The target is a protein, or possibly one domain of a protein, from an uncultured soil bacterium. The binding site runs across several beta strands, neighbouring loops and a short helical stretch near the C-terminus.

Target sequence: MSGRKFQIVVLDRGFVYAGHVAIEGDWVDIEDAINLRYWGTTRGLGQLALEGPTDGTKIDRVGHVRAPIRALISLIDTREESWTQS

The binder is a nanobody, numbered sequentially along its chain, and the starting design is the first lead.

Starting sequence: QVQLVESGGGLVQTGDSLRLSCAASGRTFHLFAMGWFRQAPGKERELVAAINNKGKNTYYADFAKGRFTISRDNAKNMLYLRMSSLKPEDTAVYYCAASSDRDPRKVKADDVYWGQGTQVTVSS

Folding the sequences together gives this model.
């Protein structure tokens, strides 16, 4: 699990998670995953990645998510300081 | 899966103070608003206090104002409730909760992840 980055994960069918991501064989493995239920943004996922959650962002705790790699649409790097304690 | 663990409950006397703690696991604690709820026998769980993910904005139920203080330590993944001037009507199971809504004023029982609870009993 060392070396994982905190990333936004877009999966097939529009599922969007964030968490500590690794690619392990044919699987996307997400630790400490949250579901991004409502983004709460005016400029989409790019805003969320670079500026972090807003007051309108609604998240669900999921825990550990595994998805087939073929379901992966994109991994979006986050700006670390925007997702840590402000 | 329960990843919130409360502690610090017990039997105390009217007028005493007590500090409840809630330990959270994982690396995303700092993304959630948090709350304390309580449930007396035969009653529904009611919000006591809530705090936003950054620890800067709080909300208190009327019965808690002036007596209870919610706080958090994101570096240690801890949520706290300091209760003072305790009364018999404060007797309840107290629950730590992680809110899907980040606004402490909108923390509601139907949209949280629950801890296991800790009993607080206040005798006269």
């Amino acid at each position: 699990m060392s070396g994982r980055k905190f990333q936004i994960v877009v999966l097939d069918r529009g599922f969007v998670y964030a968490g500590h991501v690794a690619i392990e064989g044919d699987w996307v493995d997400i630790e400490d995953a949250i579901n991004l239920r409502y983004w709460g943004t005016t400029r989409g996922l790019g805003q969320l990645a670079l500026e972090g959650p807003t007051d309108g962002t609604k998240i669900d705790r999921v825990g550990h998510v595994r998805a087939p790699i073929r379901a992966l649409i994109s991994l979006i790097d986050t700006r670390e300081e925007s997702w840590t304690q402000s | 899966q329960v990843q919130l663990v409360e502690s610090g409950g017990g039997l105390v006397q009217t007028g005493d103070s007590l500090r409840l703690s809630c330990a959270a696991s994982g690396r995303t604690f700092h993304l959630f608003a948090m709350g304390w709820f309580r449930q007396a026998p035969g009653k529904e769980r009611e919000l006591v206090a809530a705090i936003n993910n950054k620890g800067k904005n709080t909300y208190y139920a009327d019965f808690a104002k002036g007596r209870f203080t919610i706080s958090r330590d994101n570096a240690k993944n801890m949520l706290y409730l300091r209760m003072s001037s305790l009364k018999p009507e404060d007797t309840a199971v107290y629950y730590c909760a992680a809110s899907s809504d980040r606004d402490p004023r909108k923390v509601k029982a139907d949209d949280v992840y629950w801890g296991q609870g800790t009993q607080v009993t206040v005798s006269s």

All structures and binding outcomes here are computed, and none has been tested experimentally.

## Mutant 1

With F32→V/S100→D, the binder is predicted to hold the target far less firmly. No reliable pose emerges. In the lead, F32 in CDR1 rests against target I34, I59, D60 and R61, while S100 in CDR3 hydrogen-bonds to target R37 and D60. Valine may cover too little surface, and aspartate may repel D60.

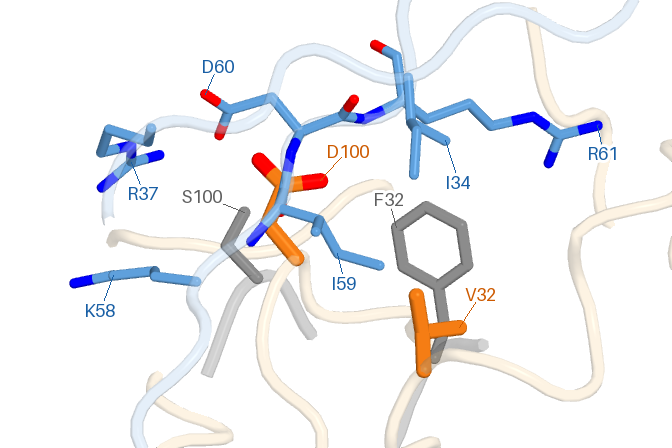
F32→V/S100→D overlaid on the lead near target I34, R37 and K58 to R61, with old side chains gray, new ones orange and target residues blue. Each close-up shows one of several predicted models, with close polar atoms joined by dashes; the description keeps to bonds found in a majority of the models.

## Mutant 2

If K54→N/R102→G is applied, predicted binding drops sharply. The pose becomes uncertain. K54 in CDR2 only grazes target Q85, but R102 in CDR3 lies against target P53 and T57 and hydrogen-bonds to the T54 backbone. Glycine has no side chain to offer and may loosen the loop.

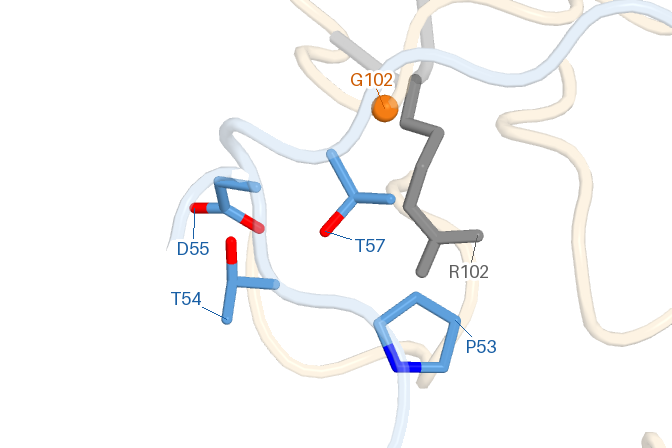
R102→G beside target P53, T54, D55 and T57.

## Mutant 3

With R27→K/F32→L/Y113→W in place, modelled binding is much weaker than for the current lead. R27 in CDR1 normally forms salt bridges with target E31 and D32, and Y113 in CDR3 leans on target R61. The replacements are conservative, but shape changes at three contacts, and without a dependable pose none can be singled out.

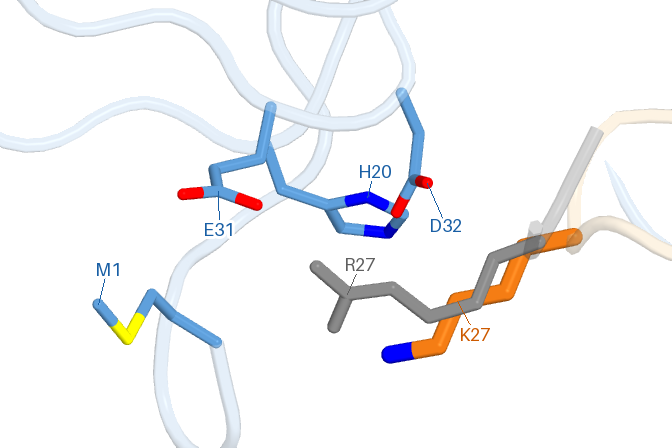
R27→K beside target H20, E31 and D32.

## Mutant 4

S100→A/R102→L presumably leaves the binder on par with the current lead, and is not kept. A100 loses the hydrogen bonds to target R37 and D60 but retains the backbone pairing with target I59. L102 gives up target P53 and T54 and nestles against T57 and I59. The serine hydroxyl seems dispensable, although leucine could be compensating.

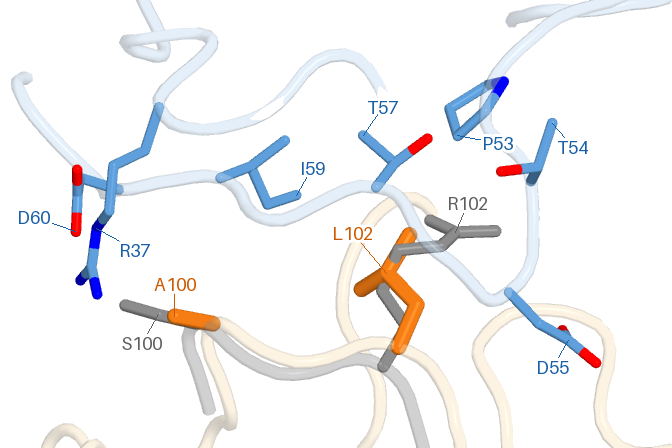
S100→A/R102→L near target R37, T57, I59 and D60.

## Mutant 5

With D111→Q/Y113→A, the binder is expected to grip far more weakly. The model cannot place it with confidence. Glutamine lacks the charge that lets D111 in CDR3 bridge target R37 and K58, and alanine removes the ring lying on target R61. Either loss could be responsible.

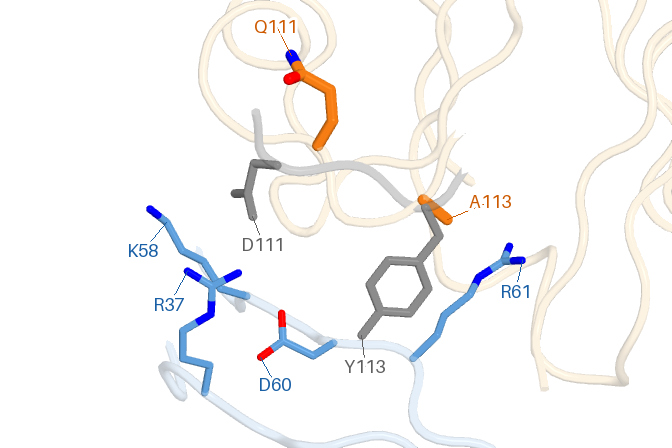
D111→Q/Y113→A near target R37, K58 and R61.

## Mutant 6

Applying K56→N/D101→E/D111→H sends predicted binding steeply down. No trustworthy pose results. K56 in CDR2 has no stable contact to lose, while D101 in CDR3 touches target K58 and keeps its charge as glutamate. The likeliest cause is again the loss of an acid facing target R37 and K58.

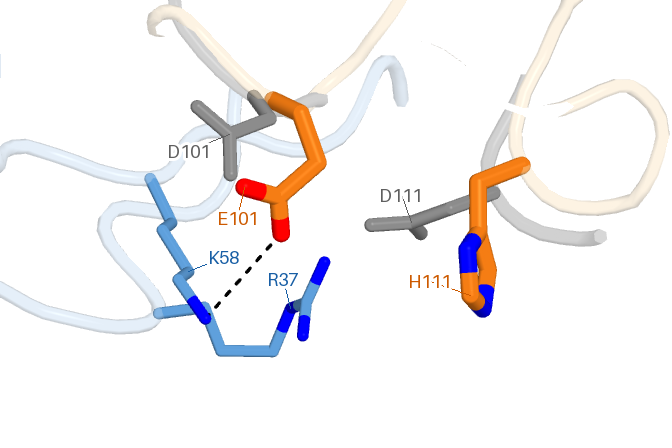
D101→E/D111→H near target R37 and K58.

## Mutant 7

With F32→K/K54→H in place, computed binding is far weaker than for the current lead. The binder finds no settled position. Position 54 is peripheral, so suspicion falls on lysine at 32, which would bring a positive charge beside target R61 and the hydrophobic I34 and I59.

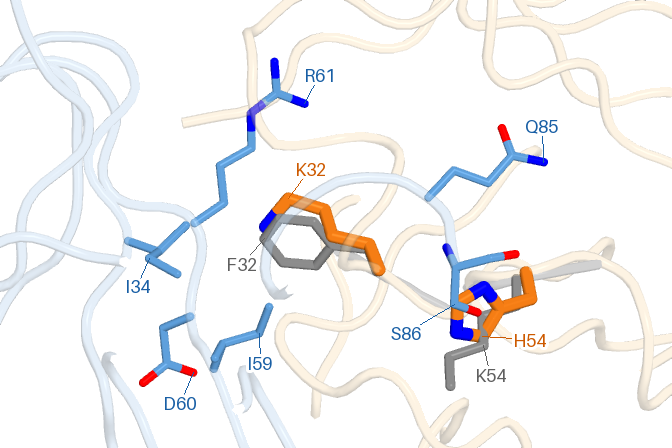
F32→K/K54→H overlaid on the lead near target I34, I59, R61 and Q85.

## Mutant 8

In predicted binding, K54→N/N57→R makes the binder superior to the current lead, and both replacements are carried forward. N54 only brushes target Q85 and S86. Position 57 in CDR2, previously without a stable contact, now forms a salt bridge with target D55. That added charge pair is the plausible source of the gain, though neither replacement is tested alone.

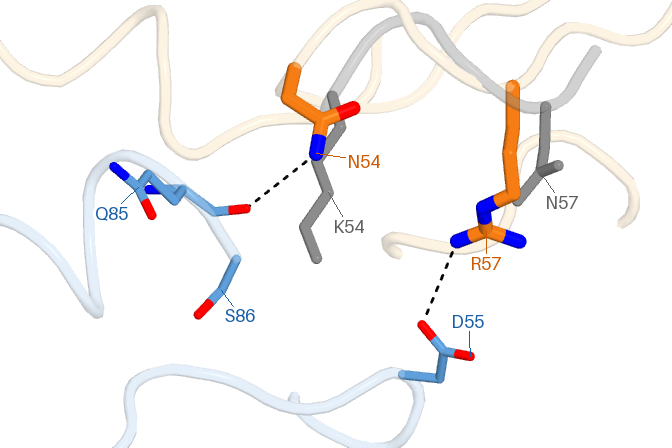
K54→N/N57→R near target D55, Q85 and S86.

## Mutant 9

With L31→S/D103→N/Y113→F, the binder is predicted to hold on much less firmly. Its placement is unreliable. L31 in CDR1 sits against target F6 and W83, and serine offers these rings less hydrophobic surface. D103 in CDR3 has no lasting contact, and position 113 loses only a hydroxyl.

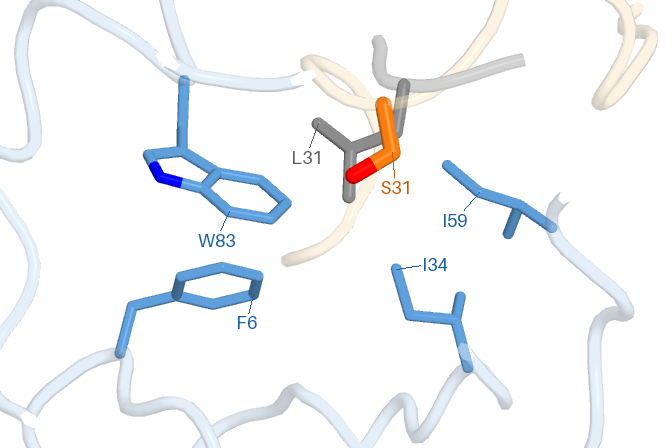
L31→S near target F6, I34, I59 and W83.

## Mutant 10

If G26→R/F32→S is applied, expected binding falls heavily. No convincing pose remains. G26 in CDR1 only skims target D32, and arginine could complement that acid but might strain the loop. Serine at 32 probably leaves target I34 and I59 poorly covered.

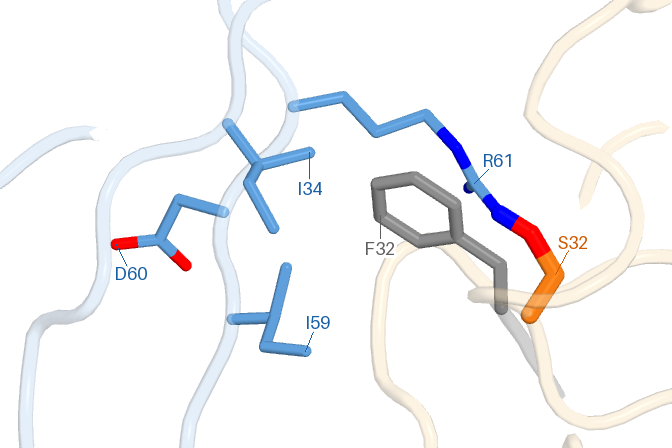
F32→S near target I34, I59, D60 and R61.

## Mutant 11

With D111→F/Y113→G in place, modelled binding is far below that of the current lead. The pose is again unresolved. Phenylalanine cannot form salt bridges with target R37 and K58, and glycine leaves no side chain against target R61. As in mutant 5, the two losses cannot be separated.

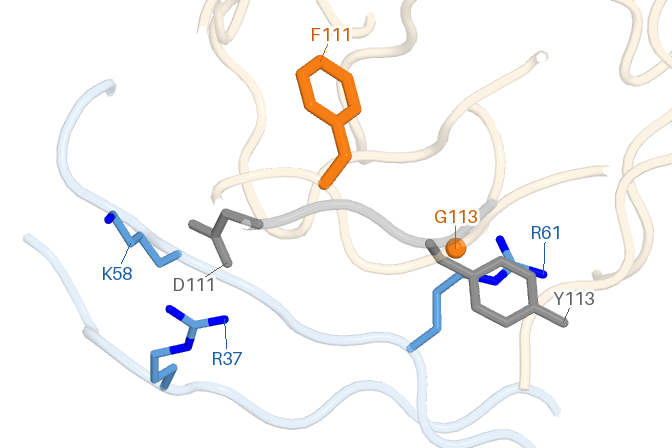
D111→F/Y113→G overlaid on the lead near target R37, K58 and R61.

## Mutant 12

L31→S/Y113→F presumably makes the binder far inferior to the current lead. This repeats mutant 9 with D103 intact and still gives no credible pose, so the pair suffices for the drop in this background. Thinner packing on target F6 and W83 may contribute.

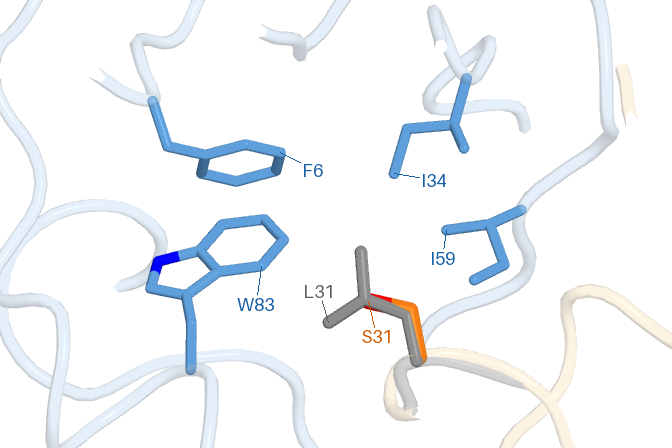
L31→S overlaid on the lead near target F6 and W83.

## Mutant 13

With T28→E/N53→Y/R102→V, the predicted hold is much looser. No pose can be trusted. Glutamate would put a like charge where T28 in CDR1 touches target D32 and I34, and tyrosine adds bulk in CDR2. Valine cannot hydrogen-bond through its side chain, but neither can the leucine tolerated in mutant 4, so that alone explains little.

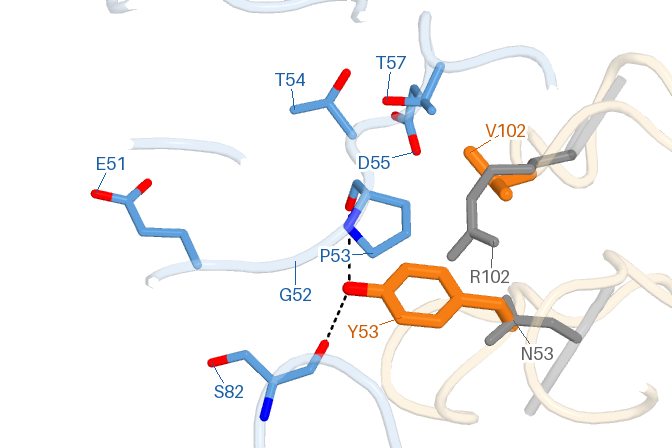
N53→Y/R102→V near target P53, T54 and T57.

## Mutant 14

If F32→L/A98→D is applied, predicted binding goes down. L32 still touches target I59 and R61 but loses I34 and D60. D98 in CDR3 gains a salt bridge with target R61, while the contacts of D101 with target K58 and Y113 with R61 disappear. The new charge pair apparently cannot repay the lost packing.

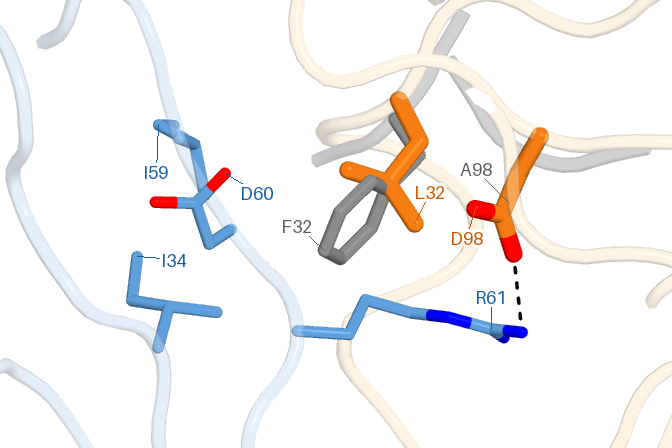
F32→L/A98→D near target I34, I59, D60 and R61.

## Mutant 15

With L31→S/R102→N/Y113→F in place, computed binding is stronger than for the current lead, and all three are kept. N102 hydrogen-bonds to the target T54 backbone and adds a backbone pairing with T57. S31 still touches target W83, and F113 stays on R61. Binder T28 and H30 now reach target F6, while T28 leaves I34 and S100 loses its bonds to R37 and D60.

Only R102→N separates this from mutant 12, so it accounts for the reversal in this background, perhaps by seating CDR3 better against the target backbone.

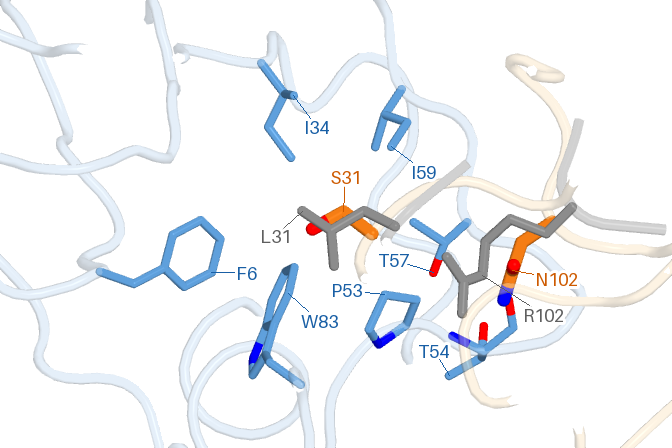
L31→S/R102→N near target F6, T54, T57 and W83.

## Mutant 16

R27→D/N53→S presumably makes the binder superior to the current lead, and both replacements are retained. D27 gives up the salt bridges with target E31 and D32, but hydrogen-bonds to target H20 and, through its backbone, to D32, despite their like charges. S53 eases away from target P53. Framework Q1 now rests on target R61, and V2 trades packing on R61 for backbone hydrogen bonds to it and D32. These bonds may outweigh the lost charge pairs, though the replacements' separate effects are unknown.

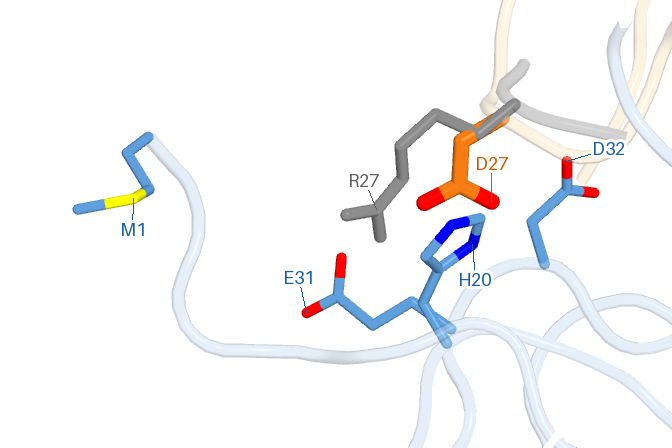
R27→D beside target H20, E31 and D32.

## The final design

Mutant 16 is the best overall, carrying R27→D/L31→S/N53→S/K54→N/N57→R/R102→N/Y113→F. It is predicted to bind far better than the start, with moderate confidence in the interface.

Final sequence: QVQLVESGGGLVQTGDSLRLSCAASGDTFHSFAMGWFRQAPGKERELVAAINSNGKRTYYADFAKGRFTISRDNAKNMLYLRMSSLKPEDTAVYYCAASSDNDPRKVKADDVFWGQGTQVTVSS

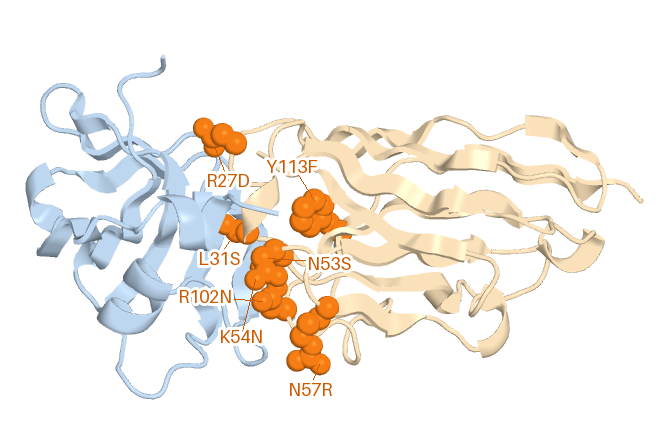
The final complex, with the target pale blue, the binder pale orange and side chains changed from the start as orange spheres.

The predictions favor phenylalanine at binder position 32 over target I34 and I59, an acid at 111 facing target R37 and K58, and an aromatic ring at 113 on target R61. CDR3 does well pairing with the target backbone, through position 100 at I59 and asparagine 102 at T54 and T57. At the edges, they favor arginine 57 opposite target D55, CDR1 against target F6 and W83, and aspartate 27 by target H20, introduced together with serine 53.

They discourage shrinking or charging position 32, removing the charge at 111, stripping the ring from 113, and combining serine 31 with phenylalanine 113 while arginine remains at 102. Because every mutant combines replacements, these preferences are inferences and may shift with the surrounding sequence.